# Antibody Fv changes against a Bowmanella Hpt domain-containing protein

The starting design was an antibody Fv, modelled across several helices and a connecting loop of an Hpt domain-containing protein from Bowmanella.

Target sequence: MAIDLSKLSRHVGDISSEDEQDLLSTFHSGLILRHQDVVNAVKQRDWQRLKTLTHSLKSSSLYYGAKQLHLCCEQGEQLAGARQLDLDVIQDWLVSFTKHSQAAQHALAEALAQLEAGHDRT

Starting Fv: VH: EVKLVESGGGLVQPGGSLKLSCATSGFTFSKDYMYWVRQNSEKRLEWVAFITSRGDKTFYADIVKGRFTISRDNAKNTLYLQMSRLKSEDTAMYYCTRRRFGFDPDRPSGFAFKDWGQGTLVTVSA VL: DIQMTQTTSSLSASLGDRVTISCRASQDIDEFLNWYQQKPDGTVKLLIFYADFLQSGVPSRFSGSGSGTDYSLTISNLEQEDIATYFCQQQDNNKYTFGGGTKLEIL

Predicted starting complex, target first:
């Protein structure tokens, strides 16, 4: 499961429907942007930026129940902080990161579509 | 530099009323959920109330429900707590605090109480 | 309702020491546990969120750990400015429950 929104519900609790849509929309838009930032950091071999990006995504992915993306970001943070960086290992990691990030993006888009349909019924 | 400044505390008799204010600056007040948290004489912290960013929903701890009203003025960047029918158990330092509702991929602070004011003391004594 | 217990209400240590402050939840809170520092003047500051993430501007000598029901805050290399009371807090389903606090004094 790419995301588990029951985790989000546990943390934010009672909120307006508009704020729920805003949280999901903001994470969806933010993840798209941060995905591109991760790709650019790897291309530029900016390992400190990669470490910062993956550290941030590690936290936010947990709040939205994106367990696989979270584990991937944890691994990426460790790789970016290693004394000896193997570019082949980083590239393999980027393939895995891309898979999980795209899966989470798709799931967020579907959840937003469902919330908008339910919101319109009221 | 985020600032939250509470005011309006004081000494009141049981059954009395007070209105607390929290003046804010240094952040986008209209995007944050705002909270009142109090600390009693035994140093126990407890949540009192919160209000959504647009002010359209309010939530209260059971022990204050029906007596306290939280409100906000987003044009003035100010949070309020109207307290009525005060009891000795309401004696506490009242803190204003904020919780950001919004994803920031560069600054993940979670949904914790990110910034706190200095507090304003409310004493309810016969 | 979830109760948060800090069994040690007061703790004394020396400058340069490493101390650990414990916090226990009455049920599994899935690491949604925050730590706050309250200075003697009453000023409150967020230290740690989500069990082990350090808030921006907090010195790296502070760290958090734990899972399930058992959590801890570790302060390494104690400094005079660390004299404070430390509170844990959980936030599951709008239940913002605080521990009773642990007052840290430096000998």
């Amino acid at each position: 499961m790419a995301i588990d929104l029951s985790k989000l519900s546990r943390h934010v609790g009672d909120i307006s429907s508009e704020d729920e849509q805003d949280l999901l929309s903001t994470f969806h838009s933010g993840l798209i942007l941060r995905h591109q930032d991760v790709v650019n950091a790897v291309k530029q071999r900016d390992w400190q930026r990669l470490k910062t990006l993956t550290h941030s995504l590690k936290s936010s992915s947990l709040y939205y129940g994106a367990k696989q993306l979270h584990l991937c970001c944890e691994q990426g943070e460790q790789l970016a902080g290693a004394r000896q960086l193997d570019l082949d290992v980083i590239q393999d990691w980027l393939v895995s990161f891309t898979k999980h990030s795209q899966a989470a993006q798709h799931a967020l888009a579907e959840a937003l579509a469902q919330l908008e349909a339910g919101h319109d019924r009221t | 530099e985020v600032k939250l400044v509470e005011s309006g505390g004081g000494l009141v008799q049981p059954g009395g009323s007070l209105k607390l204010s929290c003046a804010t600056s240094g952040f986008t007040f209209s995007k944050d959920y705002m909270y009142w948290v109090r600390q009693n004489s035994e140093k126990r912290l407890e949540w009192v109330a919160f209000i959504t960013s647009r002010g359209d929903k309010t939530f209260y701890a059971d022990i204050v429900k029906g007596r306290f009203t939280i409100s906000r003025d987003n044009a003035k960047n100010t949070l309020y707590l109207q307290m009525s029918r005060l009891k000795s158990e309401d004696t506490a330092m009242y803190y204003c605090t904020r919780r950001r509702f919004g994803f920031d991929p560069d600054r993940p602070s979670g949904f914790a109480f990110k910034d706190w004011g200095q507090g304003t003391l409310v004493t309810v004594s016969a | 309702d979830i109760q948060m217990t800090q069994t040690t209400s007061s703790l004394s240590a020396s400058l340069g020491d490493r101390v650990t402050i414990s916090c226990r939840a009455s049920q599994d809170i899935d690491e949604f546990l925050n730590w706050y520092q309250q200075k003697p003047d009453g000023t409150v500051k967020l230290l740690i969120f989500y069990a082990d993430f350090l808030q921006s501007g907090v010195p790296s000598r502070f760290s958090g750990s734990g899972s399930g029901t058992d959590y801890s805050l570790t302060i390494s290399n104690l400094e005079q400015e660390d004299i404070a009371t430390y509170f844990c807090q959980q936030q599951d389903n709008n239940k913002y429950t605080f521990g009773g606090g642990t007052k840290l004094e430096i000998l």

Every structure and binding outcome here was computed, not measured. Residues are numbered sequentially along each chain, without an antibody numbering scheme.

Heavy-chain CDR-H3 laid Phe101, Phe103 and Phe111 against the target's helices, while CDR-H2 met the loop around target Asp14 and Ser16. Light-chain aromatics covered target His11, Leu62 and Tyr63, and light-chain Asp30 and Asp92 formed salt bridges with target Lys7 and Arg10, respectively. Each candidate was built from the best design so far, called the parent.

## Heavy-chain p.Arg54Ser + p.Ser109Ala

On a quick pass, this pair seemed binding-neutral in the prediction. Heavy-chain Ser54 gave up arginine's salt bridge to target Glu18. In CDR-H3, Ala109 rested against target Ser60 and Tyr63 and made backbone hydrogen bonds to Ser59 and Ser60, where serine had lacked a stable partner. Gain and loss may have cancelled, and the starting design remained the parent.

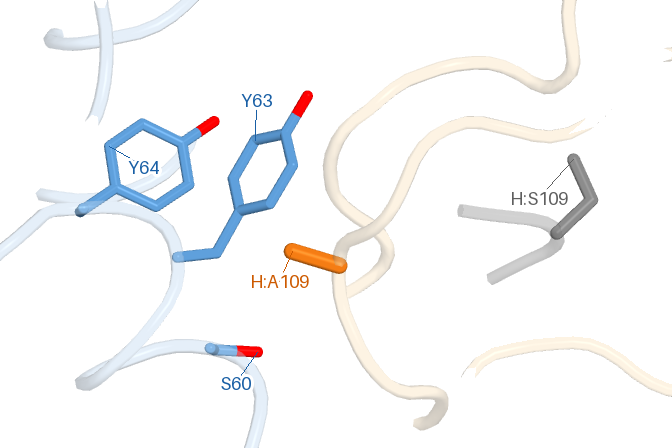
Heavy-chain p.Ser109Ala with the old binder overlaid on the new pose: old side chain gray, new one orange, and target Ser60, Tyr63 and Tyr64 blue. Dashes in these pictures mark polar contacts in a single prediction; some don't hold up in repeat predictions, and the text doesn't count them.

## Heavy-chain p.Arg54Ser + p.Arg99Ser

These changes were predicted to make the Fv a more potent binder than the parent. Heavy-chain Ser54 again lost the bridge to target Glu18, and Ser99 in CDR-H3 dropped arginine's glancing contact with target His11 and Val12. Heavy-chain Tyr33 moved from target Ile15 and Asp19 to Leu23, while heavy-chain Phe50 reached target Val12. Removing two long, charged side chains may have let hydrophobic surfaces settle together. Both changes were carried forward.

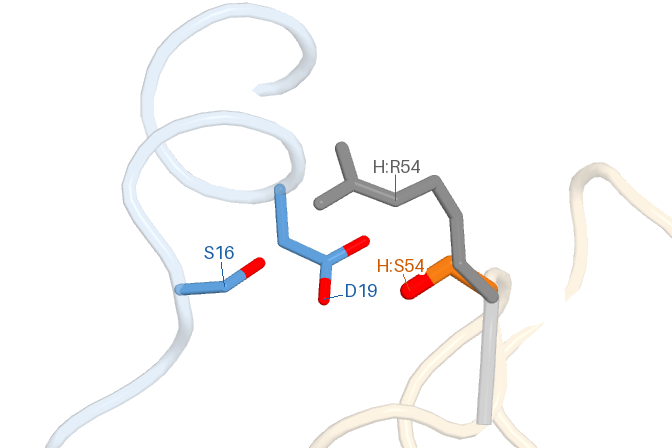
Heavy-chain p.Arg54Ser near target Ser16 and Asp19, with the old binder overlaid on the new pose.

## Heavy-chain p.Ser109Ala + light-chain p.Gln91Arg

Built from the new parent, this candidate was computed to be much the weaker binder. Light-chain Gln91 in CDR-L3 had made a backbone hydrogen bond to target His11; arginine pressed against His11 and Val12 and bonded to their backbone. Heavy-chain Ala109 held no lasting contact. The pose shifted and the parent's newly gained packing disappeared, suggesting that arginine fitted only at a cost elsewhere.

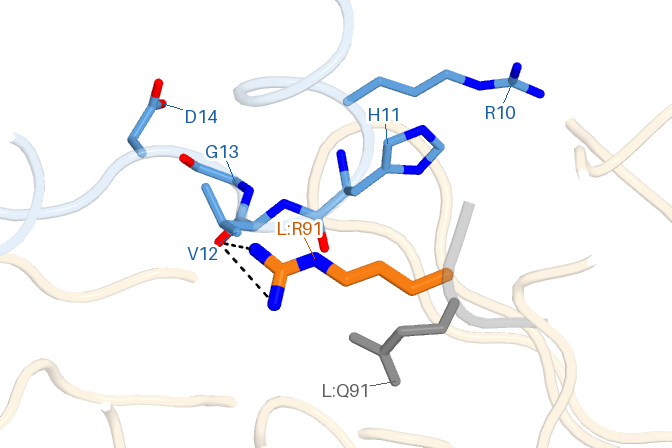
Light-chain p.Gln91Arg beside target Arg10 through Asp14, with the old binder overlaid on the new pose.

## Heavy-chain p.Asp56Asn + p.Phe103Gly

This pair appeared to leave predicted binding about level. Glycine erased heavy-chain Phe103's packing against target Phe27, Gly30, Arg34, Leu57 and Ser60. Heavy-chain Asn56 traded a hydrogen bond to target Ser16 for one to Glu18 and removed a negative charge near Glu18 and Asp19. Reduced repulsion may have offset the missing ring. The parent was kept.

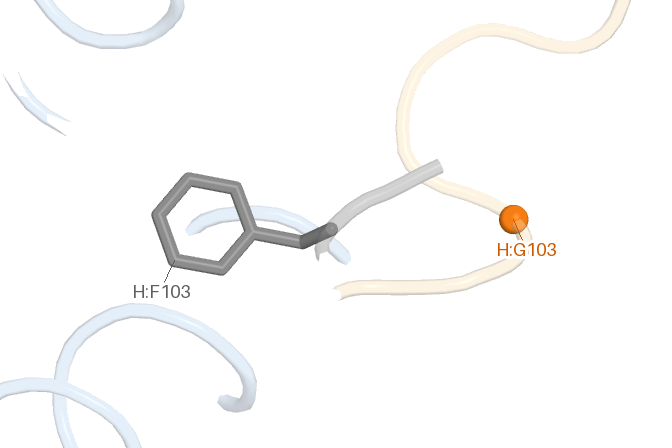
Heavy-chain p.Phe103Gly, with the old binder overlaid on the new pose and no target residue near enough to draw.

## Heavy-chain p.Lys57Arg + light-chain p.Gln91Arg

Modelling suggested that these changes left the Fv far less potent at binding. In the parent, heavy-chain Lys57 lay along target Ile15 and Ser16, and light-chain Gln91 bonded to target His11. The candidate could not be placed reliably, so no new contacts could explain the loss.

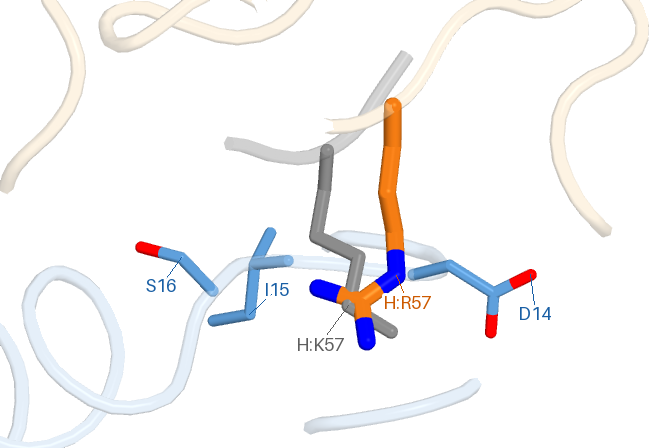
Heavy-chain p.Lys57Arg with target Asp14, Ile15 and Ser16.

## Heavy-chain p.Asp56Tyr + light-chain p.Phe32Tyr

Against the parent, this candidate was by far the weaker predicted binder. Heavy-chain Asp56 had bonded to target Ser16, and light-chain Phe32 in CDR-L1 had nestled against target His11, Leu62 and Tyr63. An added hydroxyl might suit that patch poorly, but without a dependable pose this remained a guess.

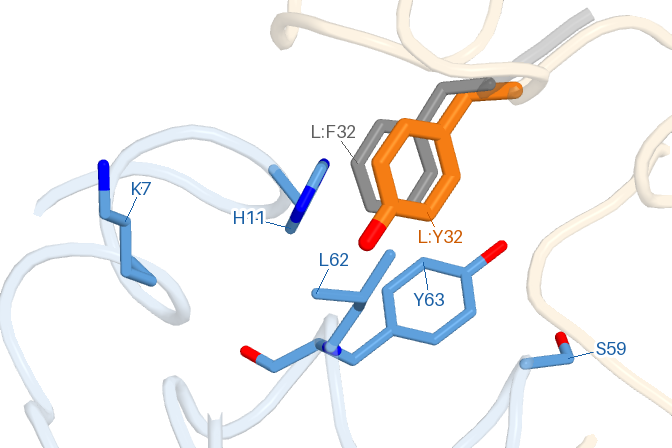
Light-chain p.Phe32Tyr with target His11, Leu62 and Tyr63.

## Heavy-chain p.Ser53Tyr + light-chain p.Gln91Pro

A quick computed pass indicated that this pair hurt binding badly. Heavy-chain Ser53 had hydrogen-bonded to target Asp19, and light-chain Gln91 to target His11. No trustworthy pose emerged. Tyrosine's bulk or proline's backbone constraint could have disturbed those bonds.

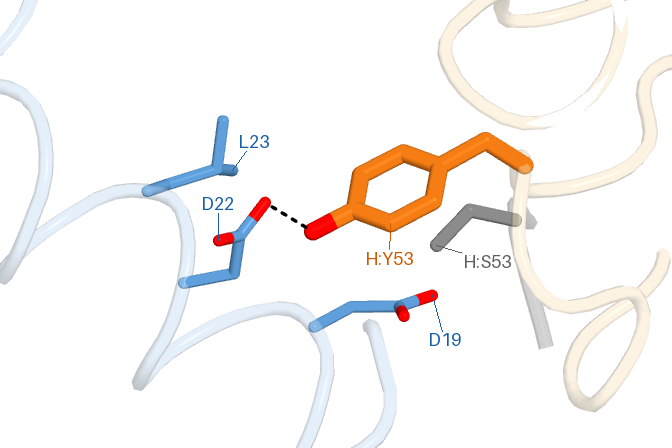
Heavy-chain p.Ser53Tyr with target Asp19, Asp22 and Leu23.

## Heavy-chain p.Lys57His + light-chain p.Gln27Ser

These changes were expected to make binding less potent than the parent's. Heavy-chain His57 kept lysine's contacts with target Ile15 and Ser16 and added a hydrogen bond to the Asp14 backbone. Light-chain Ser27 lost only a faint touch on target Arg10. Nearby losses may have mattered more, including heavy-chain Tyr33's contact with target Leu23 and heavy-chain Asp56's bond to target Ser16.

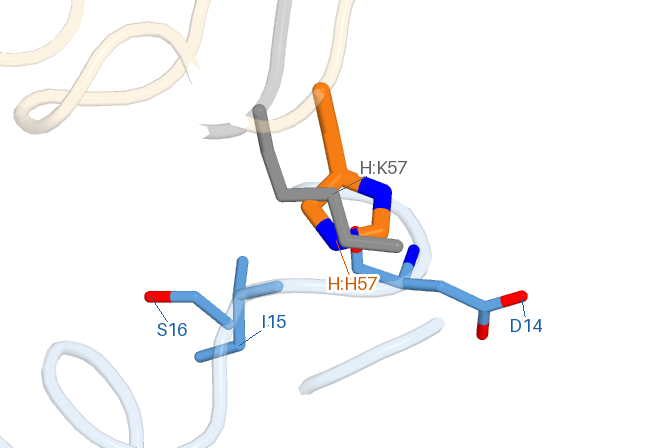
Heavy-chain p.Lys57His with target Asp14, Ile15 and Ser16.

## Heavy-chain p.Thr52Ser + p.Phe101Ile

Made from the same parent, this candidate was modelled as the stronger binder. Heavy-chain Phe101 had leaned on target Ser60, Tyr63 and Tyr64; isoleucine instead met Leu23, and heavy-chain Gly102 and Ser109 gained hydrogen bonds to target Tyr63. Heavy-chain Ser52 only grazed target Asp19, giving up threonine's hydrogen bond and packing. The smaller hydrophobe may have let CDR-H3 fit more closely, although neither change was tested alone. Both were carried forward.

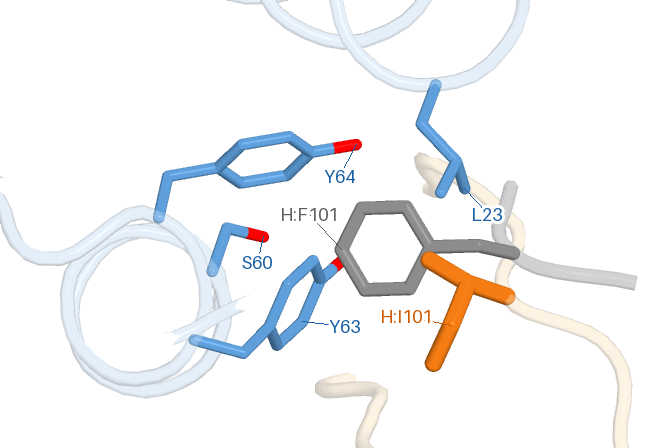
Heavy-chain p.Phe101Ile with target Leu23, Ser60, Tyr63 and Tyr64.

## Heavy-chain p.Ser109Ala + light-chain p.Gln91Arg

On the updated parent, this pair seemed to harm predicted binding severely. Heavy-chain Ser109 had by then bonded to target Ser59 and Tyr63, and light-chain Gln91 to target His11. The candidate's placement was unresolved. Alanine lacks serine's hydroxyl, but the recurring losses with light-chain Arg91 made that change the likelier cause.

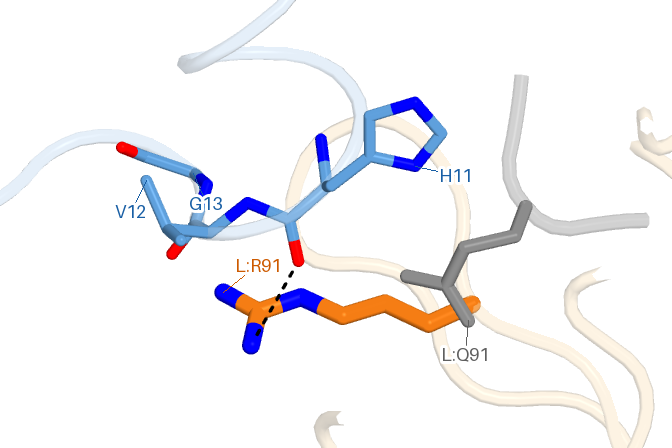
Light-chain p.Gln91Arg with target His11, Val12 and Gly13.

## Heavy-chain p.Tyr33Ile + p.Arg107Thr

In the model, these changes rendered the Fv a less potent binder. Heavy-chain Tyr33 in CDR-H1 had rested on target Val12, which isoleucine merely brushed. Heavy-chain Thr107 lost arginine's backbone hydrogen bond to target Ser56, and heavy-chain Gly102 and Asp104 lost theirs to target Tyr63 and Ser56. A new salt bridge from heavy-chain Lys57 to target Asp14 apparently did not compensate.

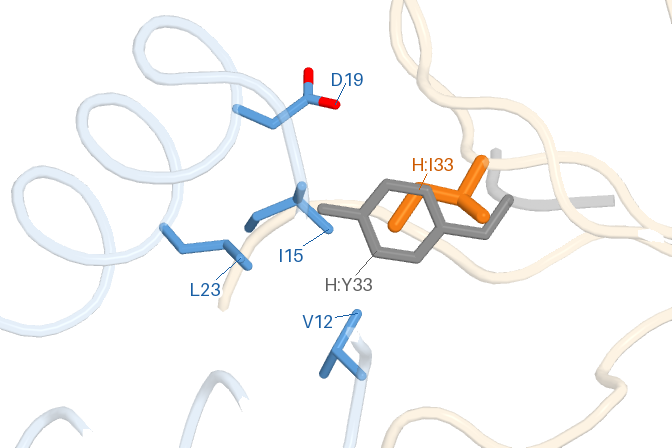
Heavy-chain p.Tyr33Ile with target Val12, Ile15, Asp19 and Leu23.

## Heavy-chain p.Gly110Met + light-chain p.Asp92Trp

This candidate was a much weaker predicted binder than its parent. Light-chain Trp92 lay against target Arg10 and His11 but gave up aspartate's salt bridge to Arg10. Heavy-chain Met110, like glycine, scarcely reached target Tyr63, while heavy-chain Gly102 and Ser109 lost backbone bonds to the target. Both the missing charge pair and a disturbed CDR-H3 were plausible causes.

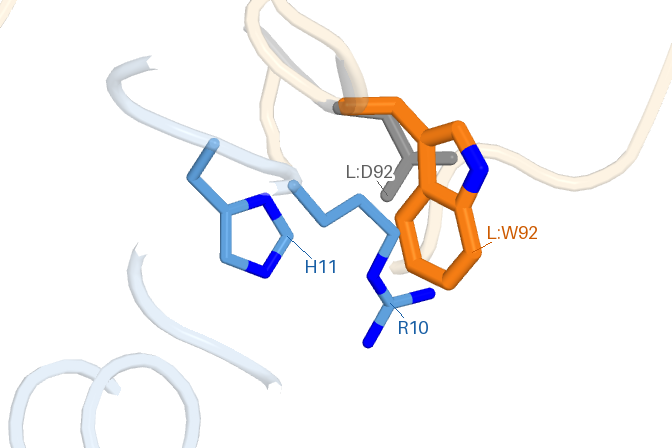
Light-chain p.Asp92Trp near target Arg10 and His11, with the old binder overlaid on the new pose.

## Heavy-chain p.Asp106Leu + light-chain p.Phe32Trp

A quick pass suggested a large drop in computed binding. Heavy-chain Asp106 had only skimmed target Arg49 and Thr52, whereas light-chain Phe32 had sat against target His11 and Leu62. Tryptophan may have crowded that site, but the pose was too uncertain to tell.

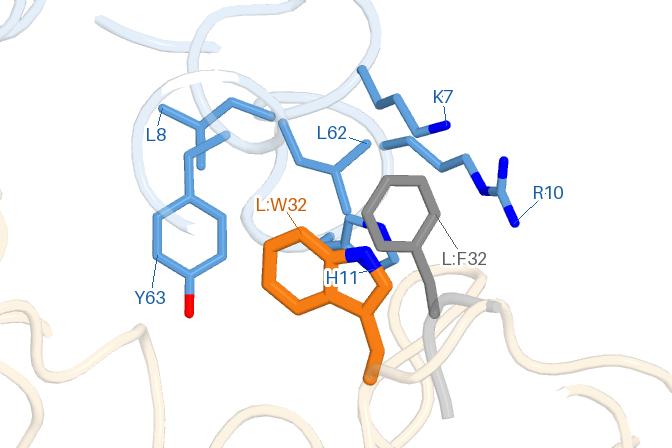
Light-chain p.Phe32Trp with target Lys7, His11, Leu62 and Tyr63.

## Heavy-chain p.Ser52Tyr + p.Ser109Trp

These changes were predicted to make the Fv far less potent at binding. Heavy-chain Tyr52 reached beyond serine to bond with the backbone of target Val12, Gly13 and Asp14. Heavy-chain Trp109 exchanged bonds to target Ser59 and Tyr63 for contact with Thr26 and a backbone bond to Ser60. Heavy-chain Gly102 lost target Tyr63, and heavy-chain Phe103 lost target Phe27, so the large rings probably displaced a better arrangement.

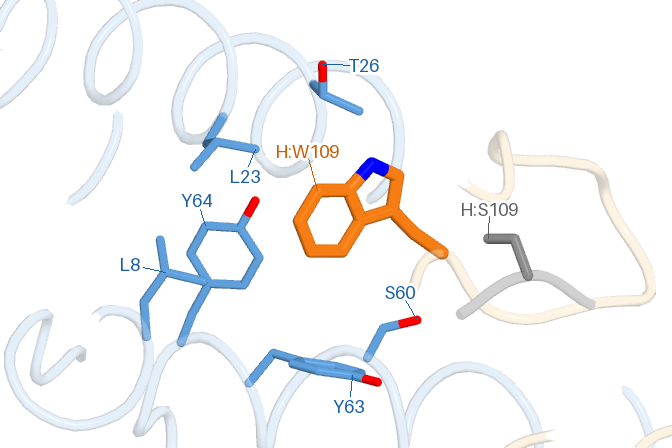
Heavy-chain p.Ser109Trp near target Thr26, Ser60 and Tyr63, with the old binder overlaid on the new pose.

## The resulting design

The best design carried heavy-chain p.Thr52Ser + p.Arg54Ser + p.Arg99Ser + p.Phe101Ile. It was predicted to bind far better than the start, with moderate confidence in its interface.

Final Fv: VH: EVKLVESGGGLVQPGGSLKLSCATSGFTFSKDYMYWVRQNSEKRLEWVAFISSSGDKTFYADIVKGRFTISRDNAKNTLYLQMSRLKSEDTAMYYCTRSRIGFDPDRPSGFAFKDWGQGTLVTVSA VL: DIQMTQTTSSLSASLGDRVTISCRASQDIDEFLNWYQQKPDGTVKLLIFYADFLQSGVPSRFSGSGSGTDYSLTISNLEQEDIATYFCQQQDNNKYTFGGGTKLEIL

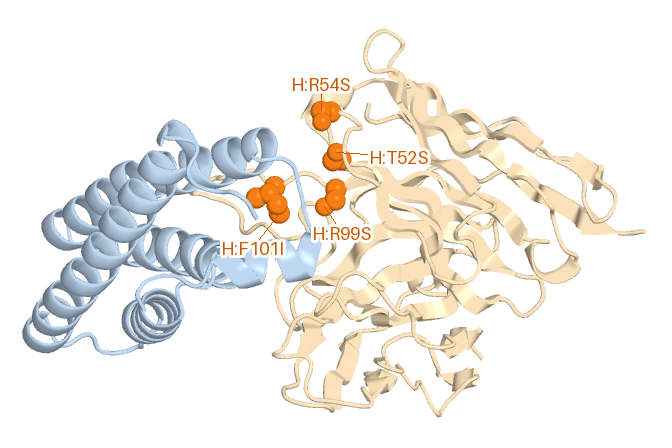
The final complex, with the target pale blue, the binder pale orange and side chains that differ from the start as orange spheres.

## What the predictions favored

The predictions favored a hydrophobic CDR-H3 face: heavy-chain Ile101 on target Leu23, and heavy-chain Phe111 on target Leu8, His11, Val12 and Tyr63. Hydrogen bonds from heavy-chain Gly102, Asp104, Arg107 and Ser109 tied this loop to target Ser56, Ser59 and Tyr63. Heavy-chain Phe103 packed broadly, yet its removal was tolerated alongside p.Asp56Asn. Small polar residues suited heavy-chain positions 52, 54 and 99, with Ser53 bonding to target Asp19.

On the light-chain side, the favored design kept acidic Asp30 and Asp92 opposite target Lys7 and Arg10. It also kept light-chain Phe32, Tyr50 and Phe53 against the helices, and neutral light-chain Gln91 beside target His11.

The predictions argued against replacing light-chain Gln91 with arginine or proline, enlarging light-chain Phe32, or putting bulky rings at light-chain 92 or heavy-chain 52, 53, 56 and 109. Changes always came in pairs, so these position-level lessons remained inferences. New contacts at a changed residue often accompanied weaker predicted binding when established contacts were lost around it.